Side-chain recognition between a minibinder and a JAB domain-containing protein

A helical glutamate, its charge lying one turn from the ring of a phenylalanine, marked the site approached by a 63-residue minibinder on a JAB domain-containing protein from Actinomycetes. All structures here were predicted, and every verdict on binding was computed from their interfaces rather than measured.

Target sequence: MPLRINPGGFIDLLDDVRQHGQRDRETGALLLTAPGTDEVAVIALTADTGIRRRSDLFTITRPAFDSLFTYAEDAGLQVRAMIHSHRGAAFLSATDRTHGLNLRGFISAVIPDYACPSNRPDHWGWWRFNDSWIPTVPATLEESLPAPKIIKFDAEAVHDH

Starting binder: MSDKEELKELLREQLDLPDEKIDEIVEEGKKDSFPARSIMHVYFDEMGKREKFLRLLRRYIEE

Structure prediction before any mutation:
């Protein structure tokens, strides 16, 4: 089942991708759902501490993940997907494939052309892990869903956006 | 049954992994809980089982 999101749900993520991309940096975020649903309830953007950004690299350290996991656990949410950005094409690099959450059903997406990203999720690359990262369908836009809450996290804290 | 053994049983119920992998995830979980928490986030979609797993994991880490 694809993830489902309000049509304007990616606006803040895209602004974040563009701001970093205009500085020639990758960035990324995680998508959270209530357990047993595919409805995106929270988009967690990344801040600075324990986050590594380069033109060809985006990495979240264990302490930064711990902050997000604690938030999600306290809020009763699942972490279901990671989206990051690339300067050029949407693909999963060897690094992306090795250091992802390689668990069956987890979703990875890549937003290409990070200085001028498309606002259409079907222009991004989407994969689901099933023994390997297999191409999958994009998140679907659903008008009836509420907009997701936007938060920002790093190794020091979680903040409302 | 110890918290460690209860955690292993919950993982066996939710995952199709060899016992050796499950043992590793739980045994190392005291020093590095990231794998066990990642599994909870991806695989445990029923709130009651998630709450039980989280309670056991937190208690086990404190031992």
């Amino acid at each position: 089942m694809p993830l489902r999101i309000n049509p304007g749900g990616f606006i803040d993520l895209l602004d974040d991708v563009r701001q970093h991309g205009q500085r020639d940096r990758e960035t990324g975020a995680l998508l959270l759902t209530a357990p047993g649903t595919d409805e995106v309830a929270v988009i967690a953007l990344t801040a600075d501490t324990g986050i590594r950004r380069r033109s060809d690299l985006f990495t979240i350290t264990r302490p930064a993940f711990d902050s997000l996991f604690t938030y999600a656990e306290d809020a009763g949410l699942q972490v279901r997907a990671m989206i990051h950005s690339h300067r050029g094409a949407a693909f999963l690099s060897a690094t992306d494939r090795t250091h992802g959450l390689n668990l069956r059903g987890f979703i990875s997406a890549v937003i290409p052309d990070y200085a001028c990203p498309s606002n259409r999720p079907d222009h991004w690359g989407w994969w689901r892990f099933n023994d390997s990262w297999i191409p999958t369908v994009p998140a679907t836009l659903e008008e009836s869903l509420p907009a997701p809450k936007i938060i920002k996290f790093d190794a020091e804290a979680v903040h409302d956006h | 049954m110890s918290d460690k053994e209860e955690l292993k049983e919950l993982l066996r119920e939710q995952l199709d992994l060899p016992d050796e992998k499950i043992d590793e995830i739980v045994e190392e979980g005291k020093k590095d809980s990231f794998p066990a928490r990642s599994i909870m986030h991806v695989y445990f979609d029923e709130m009651g089982k998630r709450e039980k797993f989280l309670r056991l994991l937190r208690r086990y880490i404190e031992e």

The glutamate was target Glu73, and its aromatic neighbour was Phe69. The binder's third helix lay across these residues and reached a target loop bearing Leu101, Leu103 and Arg104. Its fourth helix ran from target Pro35 back to Glu73 and Asp74. Each mutant was made from, and compared with, the best design so far, called the baseline.

The first mutant, Phe34Met/Arg37Tyr/Tyr43Met, altered the third helix. Binder Phe34 had rested against target Arg62, Phe65, Phe69 and Leu101, Arg37 had formed salt bridges with target Asp66 and Glu73, and Tyr43 had lain along target Leu103 and Arg104. The mutant was predicted to bind far more weakly. It could not be placed reliably, and the loss of either ring or of the positive charge might have been responsible.

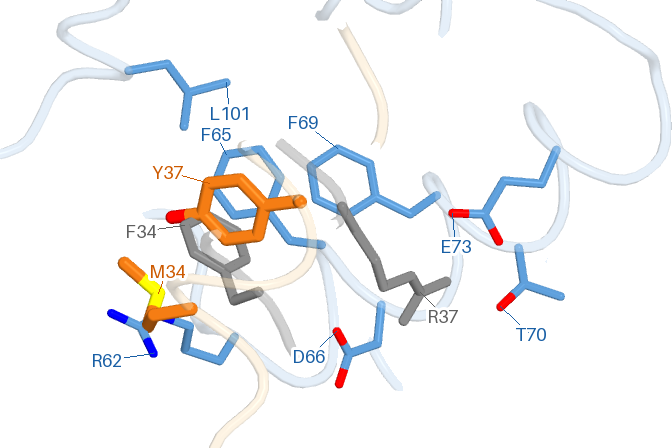
Arg37Tyr and Phe34Met are laid onto the earlier pose near target Phe65, Asp66, Phe69 and Glu73, with old side chains gray, new ones orange and target residues blue. The close-ups each come from a single predicted structure, whose polar contacts are dashed; some don't hold up in repeat predictions, and the text doesn't count them.

Asp45Tyr/Arg58Lys changed a loop aspartate, whose backbone had hydrogen-bonded to that of target Gly36, and a fourth-helix arginine paired with target Glu73 and Asp74. These changes were expected to reduce affinity sharply. No dependable arrangement emerged to show whether the bulky ring or the loss of arginine's forked head mattered more.

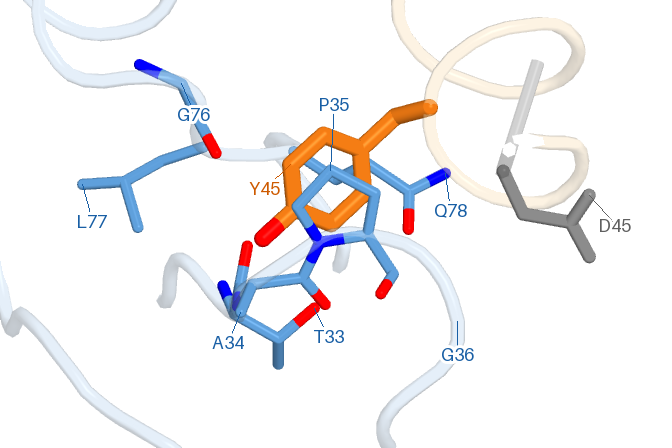
Asp45Tyr is superimposed on the earlier pose beside target Pro35, Gly36 and Gln78.

Gly29Ala added a methyl group in the binder's second helix, where the glycine had made no lasting contact with the target. The mutant was predicted to bind more tightly and became the baseline. Alanine also stayed clear of the target, and binder Arg58 lost its salt bridge to target Asp74, so the contacts did not explain the gain. Alanine's greater preference for helices may have steadied the fold.

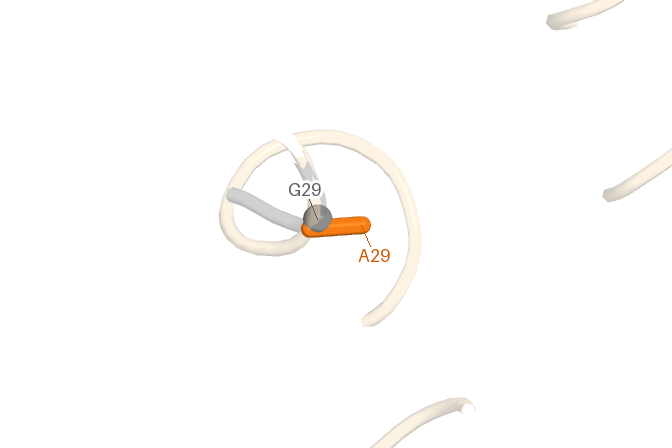
Gly29Ala is shown with no target residue near enough to be drawn.

Met40Arg/His41Leu fell in the middle of the third helix. The methionine had touched target Glu73, while the histidine had hydrogen-bonded to that glutamate and nestled against target Phe69, Ala72 and Val79. Much weaker binding was predicted, with no well-defined complex. Leucine's side chain could not have kept the hydrogen bond, although the new arginine may also have been at fault.

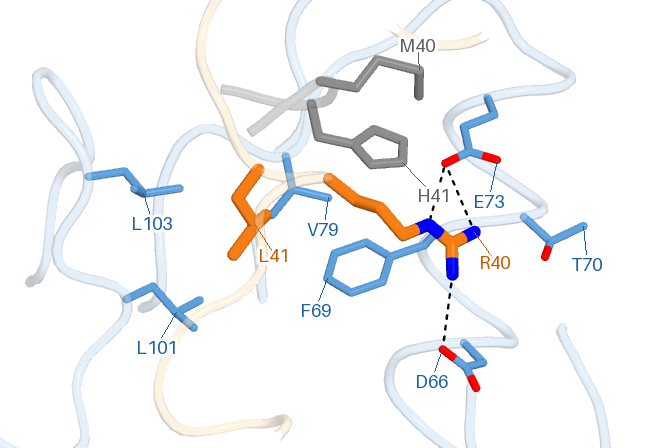
His41Leu and Met40Arg appear with target Phe69, Glu73 and Val79.

Val42Tyr replaced a third-helix valine that had sat against target Leu103 and Phe106, its backbone bonded to target Gln78. This single change was expected to reduce affinity greatly. The binder's placement became uncertain, plausibly because a long ring with a polar tip did not fit a space suited to a compact hydrophobic group.

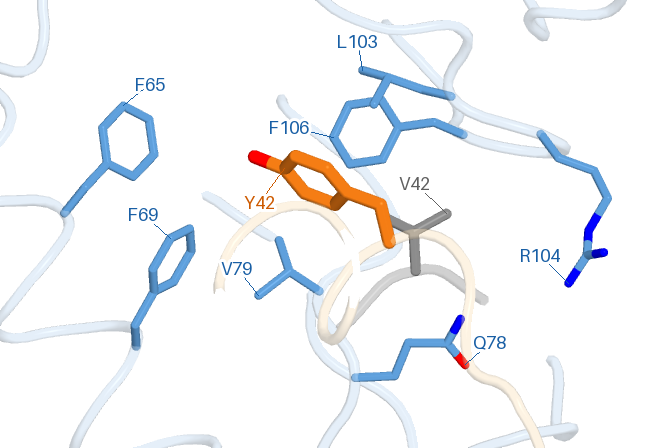
Val42Tyr is seen among target Gln78, Leu103 and Phe106.

Arg37Tyr/Arg50Lys exchanged two arginines. Besides its salt bridges, binder Arg37 had touched target Phe69 and hydrogen-bonded to Thr70. Binder Arg50, in the fourth helix, had leaned on target Pro35 and bonded to the backbone of Leu77. The mutant was predicted to bind far more weakly and had no trustworthy pose. The recurrence of Arg37Tyr in a large loss suggested that its charge mattered, though that change was never made alone.

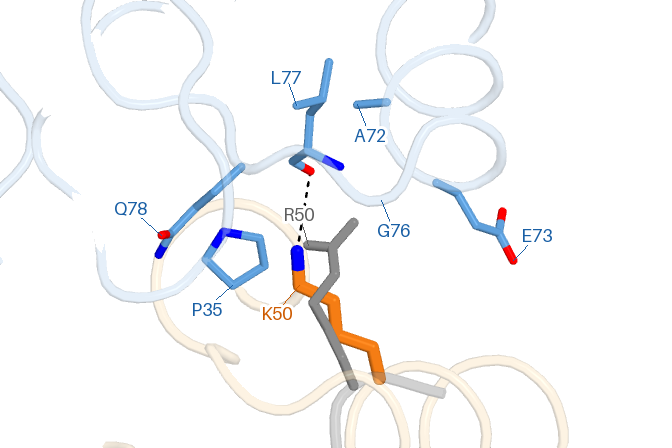
Arg50Lys is drawn near target Pro35, Leu77 and Gln78.

Arg50His changed only the arginine that had met target Pro35 and Leu77. It was expected to reduce affinity, and the baseline stood. Histidine touched target Pro35 and Gln78 but made no bond to Leu77. Elsewhere, binder Met40 gained a backbone bond to target Gln78, Arg58 recovered target Asp74, and His41 left target Ala72. The small polar ring perhaps surrendered a hydrogen bond without burying enough surface in return.

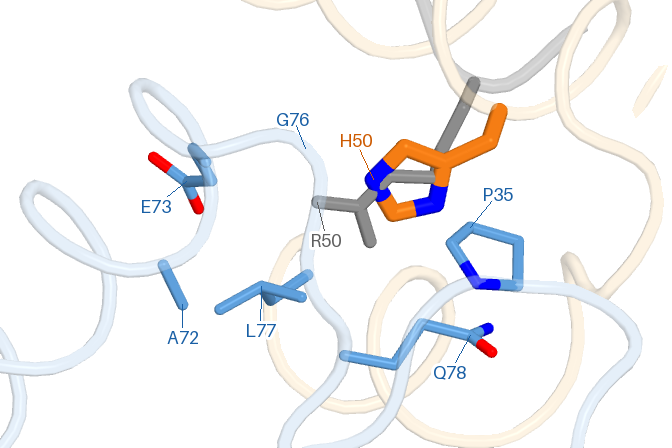
Arg50His is shown beside target Pro35, Leu77 and Gln78.

Ser38Ala/Asp45Glu involved residues with only glancing contacts in the baseline, the third-helix serine with target Phe69, Leu101 and Leu103, and the loop aspartate with target Pro35, Gly36 and Gln78. Tighter binding was predicted, and both changes were carried forward. Alanine now settled against target Phe69, and glutamate against Gly36. Removing a hydroxyl from hydrophobic surroundings could have helped, as could the longer reach of the acid.

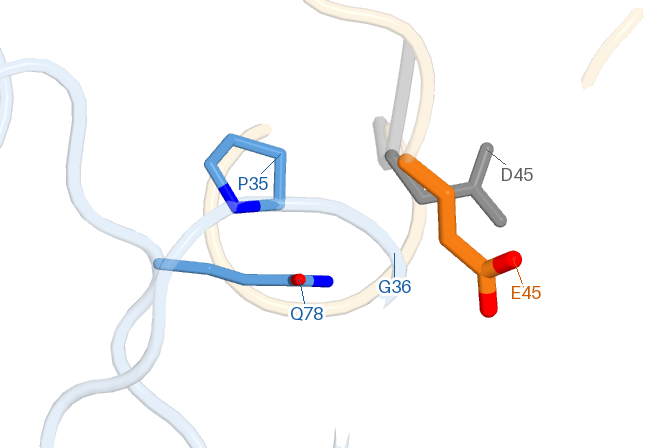
Asp45Glu appears next to target Pro35, Gly36 and Gln78.

Phe34Ala/Glu45Asn removed the ring held among target Arg62, Phe65, Phe69 and Leu101, along with the glutamate beside target Gly36. The pair was expected to reduce affinity severely. No reliable contacts could be assigned. Alanine probably left the hydrophobic patch uncovered, but a contribution from the asparagine could not be excluded.

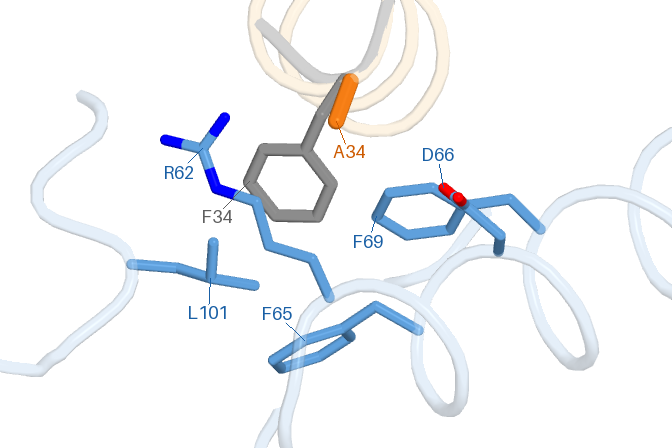
Phe34Ala is shown among target Arg62, Phe65, Phe69 and Leu101.

Phe34Gln/Ala38Phe took the same ring from that patch and introduced another a helical turn away, where alanine had touched target Phe69. This mutant was predicted to bind much more weakly, and its position on the target was unresolved. Polar glutamine may have suited the patch poorly, or the new ring may have lacked room.

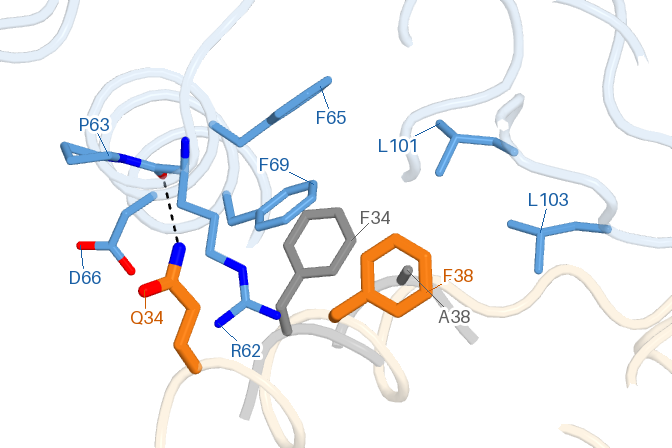
Phe34Gln and Ala38Phe are drawn with target Phe65, Phe69, Leu101 and Leu103.

Arg50Phe/Leu54Ile/Leu56Ile altered the fourth helix. The arginine had met target Pro35 and Leu77, binder Leu54 had touched target Glu73, and binder Leu56 had had no regular partner on the target. The changes were expected to enhance affinity, and all entered the baseline. Phenylalanine spread across target Pro35, Glu73, Gly76, Leu77 and Gln78, while the isoleucines behaved much as the leucines had. Contacts shifted nearby, with binder His41 leaving target Ala72 and bonding to the backbone of Val79, and binder Ala38 parting from target Phe69. The broad nonpolar ring, better suited to burial than histidine, offered a plausible explanation, but no mutant separated it from the isoleucines.

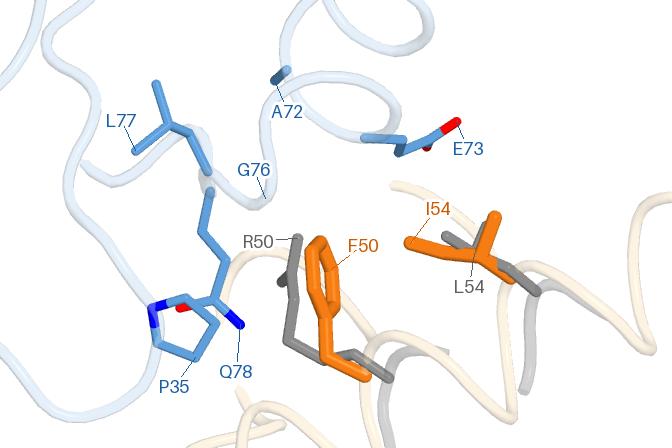
Arg50Phe and Leu54Ile appear with target Pro35, Glu73, Gly76, Leu77 and Gln78.

His41Phe/Glu45Pro/Ile54Arg replaced the histidine bonded to target Glu73 and Val79, the glutamate whose backbone now paired with target Gly36, and the isoleucine resting on target Glu73. Far weaker binding was predicted, without a credible bound structure. Any of these could have hurt, since phenylalanine lacked histidine's polar nitrogens, proline lacked a backbone amide hydrogen, and arginine put charge in a formerly nonpolar position.

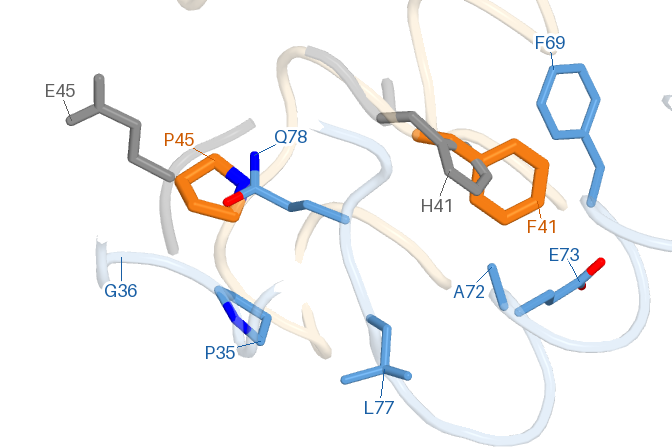
His41Phe and Glu45Pro are seen near target Gly36, Phe69, Glu73 and Gln78.

In Leu15Val/Met47Ala/Arg55Lys, only the fourth-helix methionine had consistently touched the target, at Pro35 and Gly76. The mutant was predicted to bind about as tightly as the baseline and was not retained. Alanine kept the contact with target Pro35 alone, while the loop valine and helical lysine stayed out of the interface. Methionine's extra reach apparently counted for little.

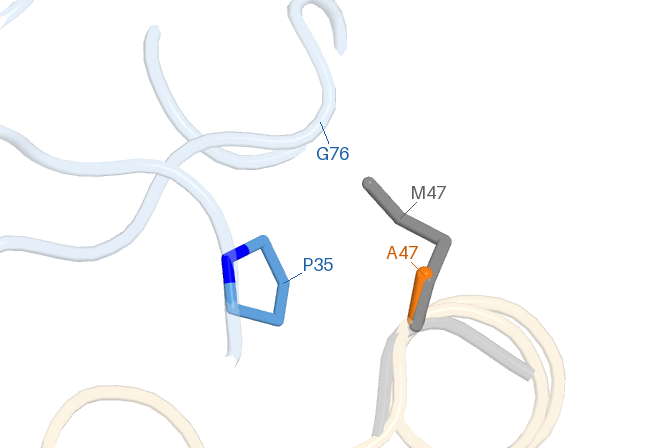
Met47Ala is shown beside target Pro35 and Gly36's distant loop counterpart, Gly76.

Phe34Tyr/Tyr43Trp/Phe44Leu changed three aromatic residues. Binder Phe34 had occupied the patch around target Phe65, Tyr43 had lain on target Leu103 and Arg104 and bonded to the latter's backbone, and loop residue Phe44 had offered a backbone bond to target Gln78. The combination was expected to reduce affinity greatly. All those contacts persisted, leaving the loss unexplained, although burying a new hydroxyl at binder position 34 was one possible cost.

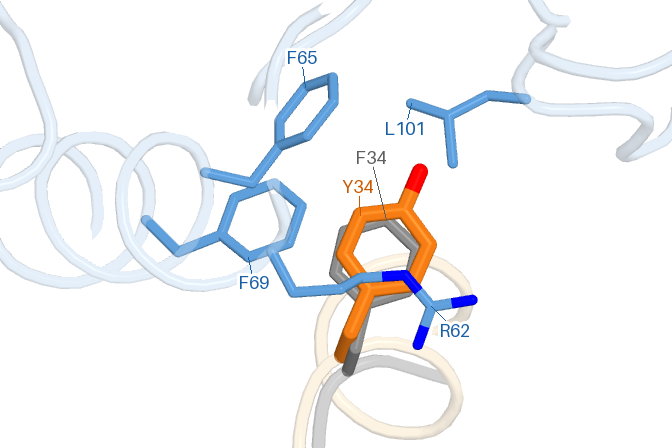
Phe34Tyr is drawn among target Arg62, Phe65, Phe69 and Leu101.

Phe34Tyr/Glu46Asp/Met47Glu put the same hydroxyl into that patch, and also changed a loop glutamate that had grazed target Pro35 and the methionine on target Pro35 and Gly76. The mutant was predicted to bind far more weakly. Tyrosine and aspartate kept their predecessors' neighbours, while binder Glu47 touched only target Pro35. Suspicion fell on the shared Phe34Tyr, though the new charge at position 47 remained an alternative.

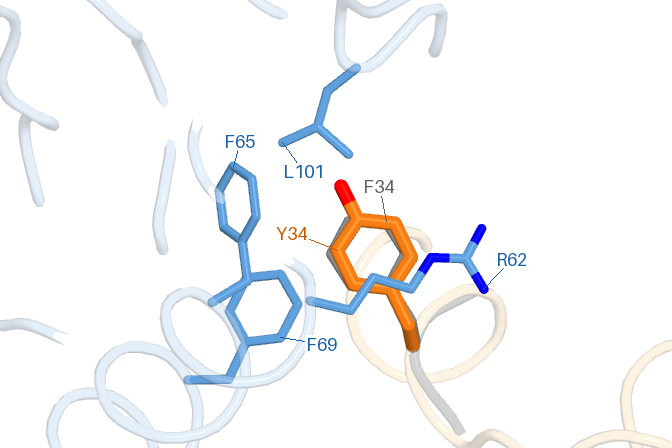
Phe34Tyr in this mutant appears with target Arg62, Phe65, Phe69 and Leu101.

Tyr43Lys/Phe44Tyr replaced the ring lying on target Leu103 and Arg104 and its neighbour, which had bonded through its backbone to target Gln78. A large reduction in affinity was expected. The bond to Gln78 survived, and binder Val42 gained contact with target Gly105, but lysine lost the tyrosine's interactions and brought a positive charge close to target Arg104. Repulsion and lost packing were the likely costs.

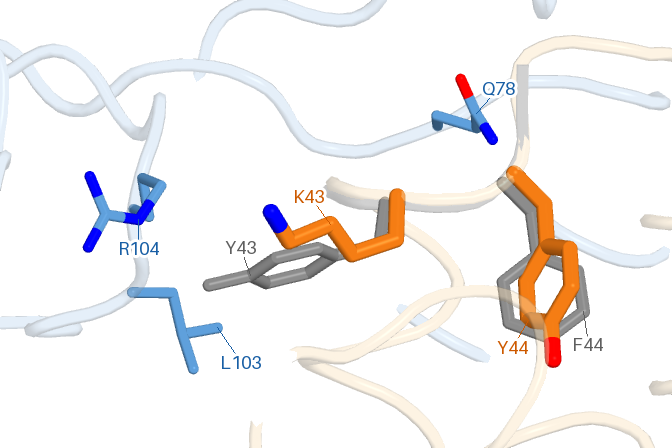
Tyr43Lys and Phe44Tyr are shown with target Gln78, Leu103 and Arg104.

Met40Ala/Met47Ala shortened two methionines, the first of which had touched target Glu73 and the second target Pro35 and Gly76. The mutant was predicted to bind more tightly and became the baseline. Binder Ala40 kept a backbone bond to target Gln78 but no longer reached Glu73, and binder Ala47 stayed on target Pro35. Binder Ala38 regained target Phe69, while Phe50 lost target Gly76. Trimming a flexible nonpolar chain beside the charged glutamate may have let the helix seat better.

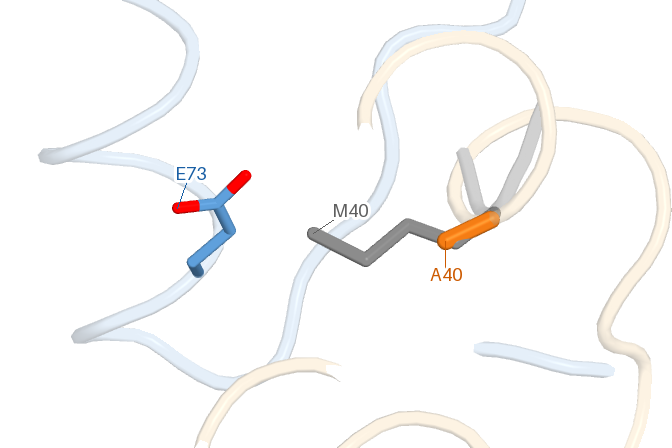
Met40Ala is seen next to target Glu73.

Ala47Met restored the methionine where alanine had touched target Pro35. The change was expected to leave affinity essentially unaltered, so alanine stayed. Methionine again reached target Gly76, and binder Ile39 picked up target Leu103. The indifference of position 47 implied that Met40Ala had supplied the preceding gain.

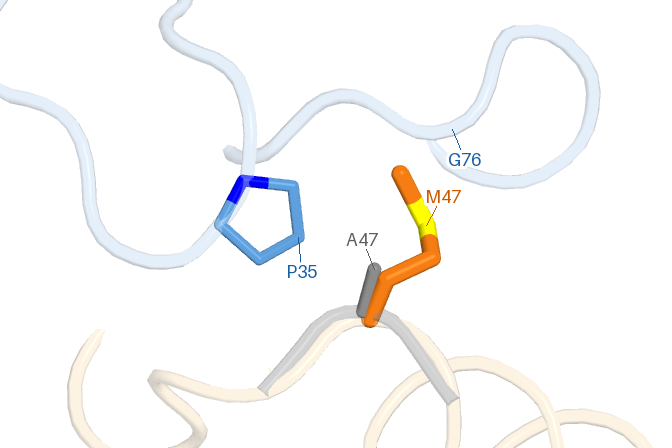
Ala47Met is drawn beside target Pro35 and Gly76.

The best design overall thus carried Gly29Ala/Ser38Ala/Met40Ala/Asp45Glu/Met47Ala/Arg50Phe/Leu54Ile/Leu56Ile. It was predicted to bind far more tightly than the starting binder, through a confidently modelled interface.

Final binder: MSDKEELKELLREQLDLPDEKIDEIVEEAKKDSFPARAIAHVYFEEAGKFEKFIRILRRYIEE

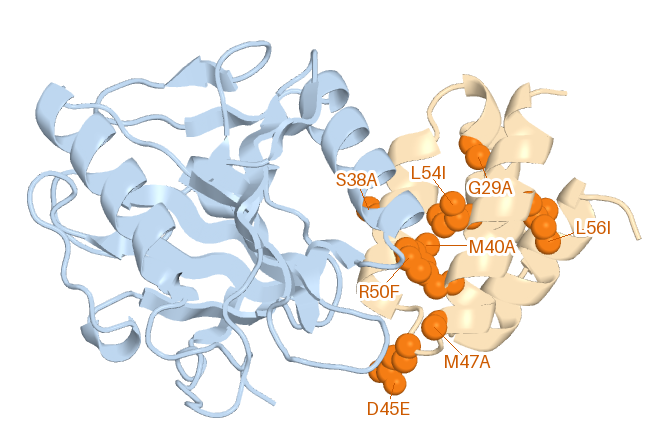
The whole final complex is shown with the target pale blue, the binder pale orange and the side chains that differ from the start as orange spheres.

The predictions favored a binder anchored by its third helix. They called for phenylalanine at position 34 against target Phe65, Phe69 and Leu101, arginine at 37 between target Asp66 and Glu73, and histidine at 41 bonded to target Glu73 and Val79. A compact valine at 42 and tyrosine at 43 covered the target loop around Leu103 and Arg104. Support came from phenylalanine at binder position 50 over target Pro35 and Leu77, glutamate at 45 beside target Gly36, and salt bridges from binder Asp32 to target Arg62 and from binder Arg58 to target Glu73 and Asp74. Alanine suited binder positions 29, 38 and 40, and served as well as methionine at 47.

The predictions disfavored tyrosine at binder position 42 and histidine at 50, each tested alone. With less certainty, because the changes came in combinations, they also argued against replacing binder Phe34 even with tyrosine, giving up the polar groups of Arg37 or His41, adding bulk at position 38, or setting a positive charge beside target Arg104.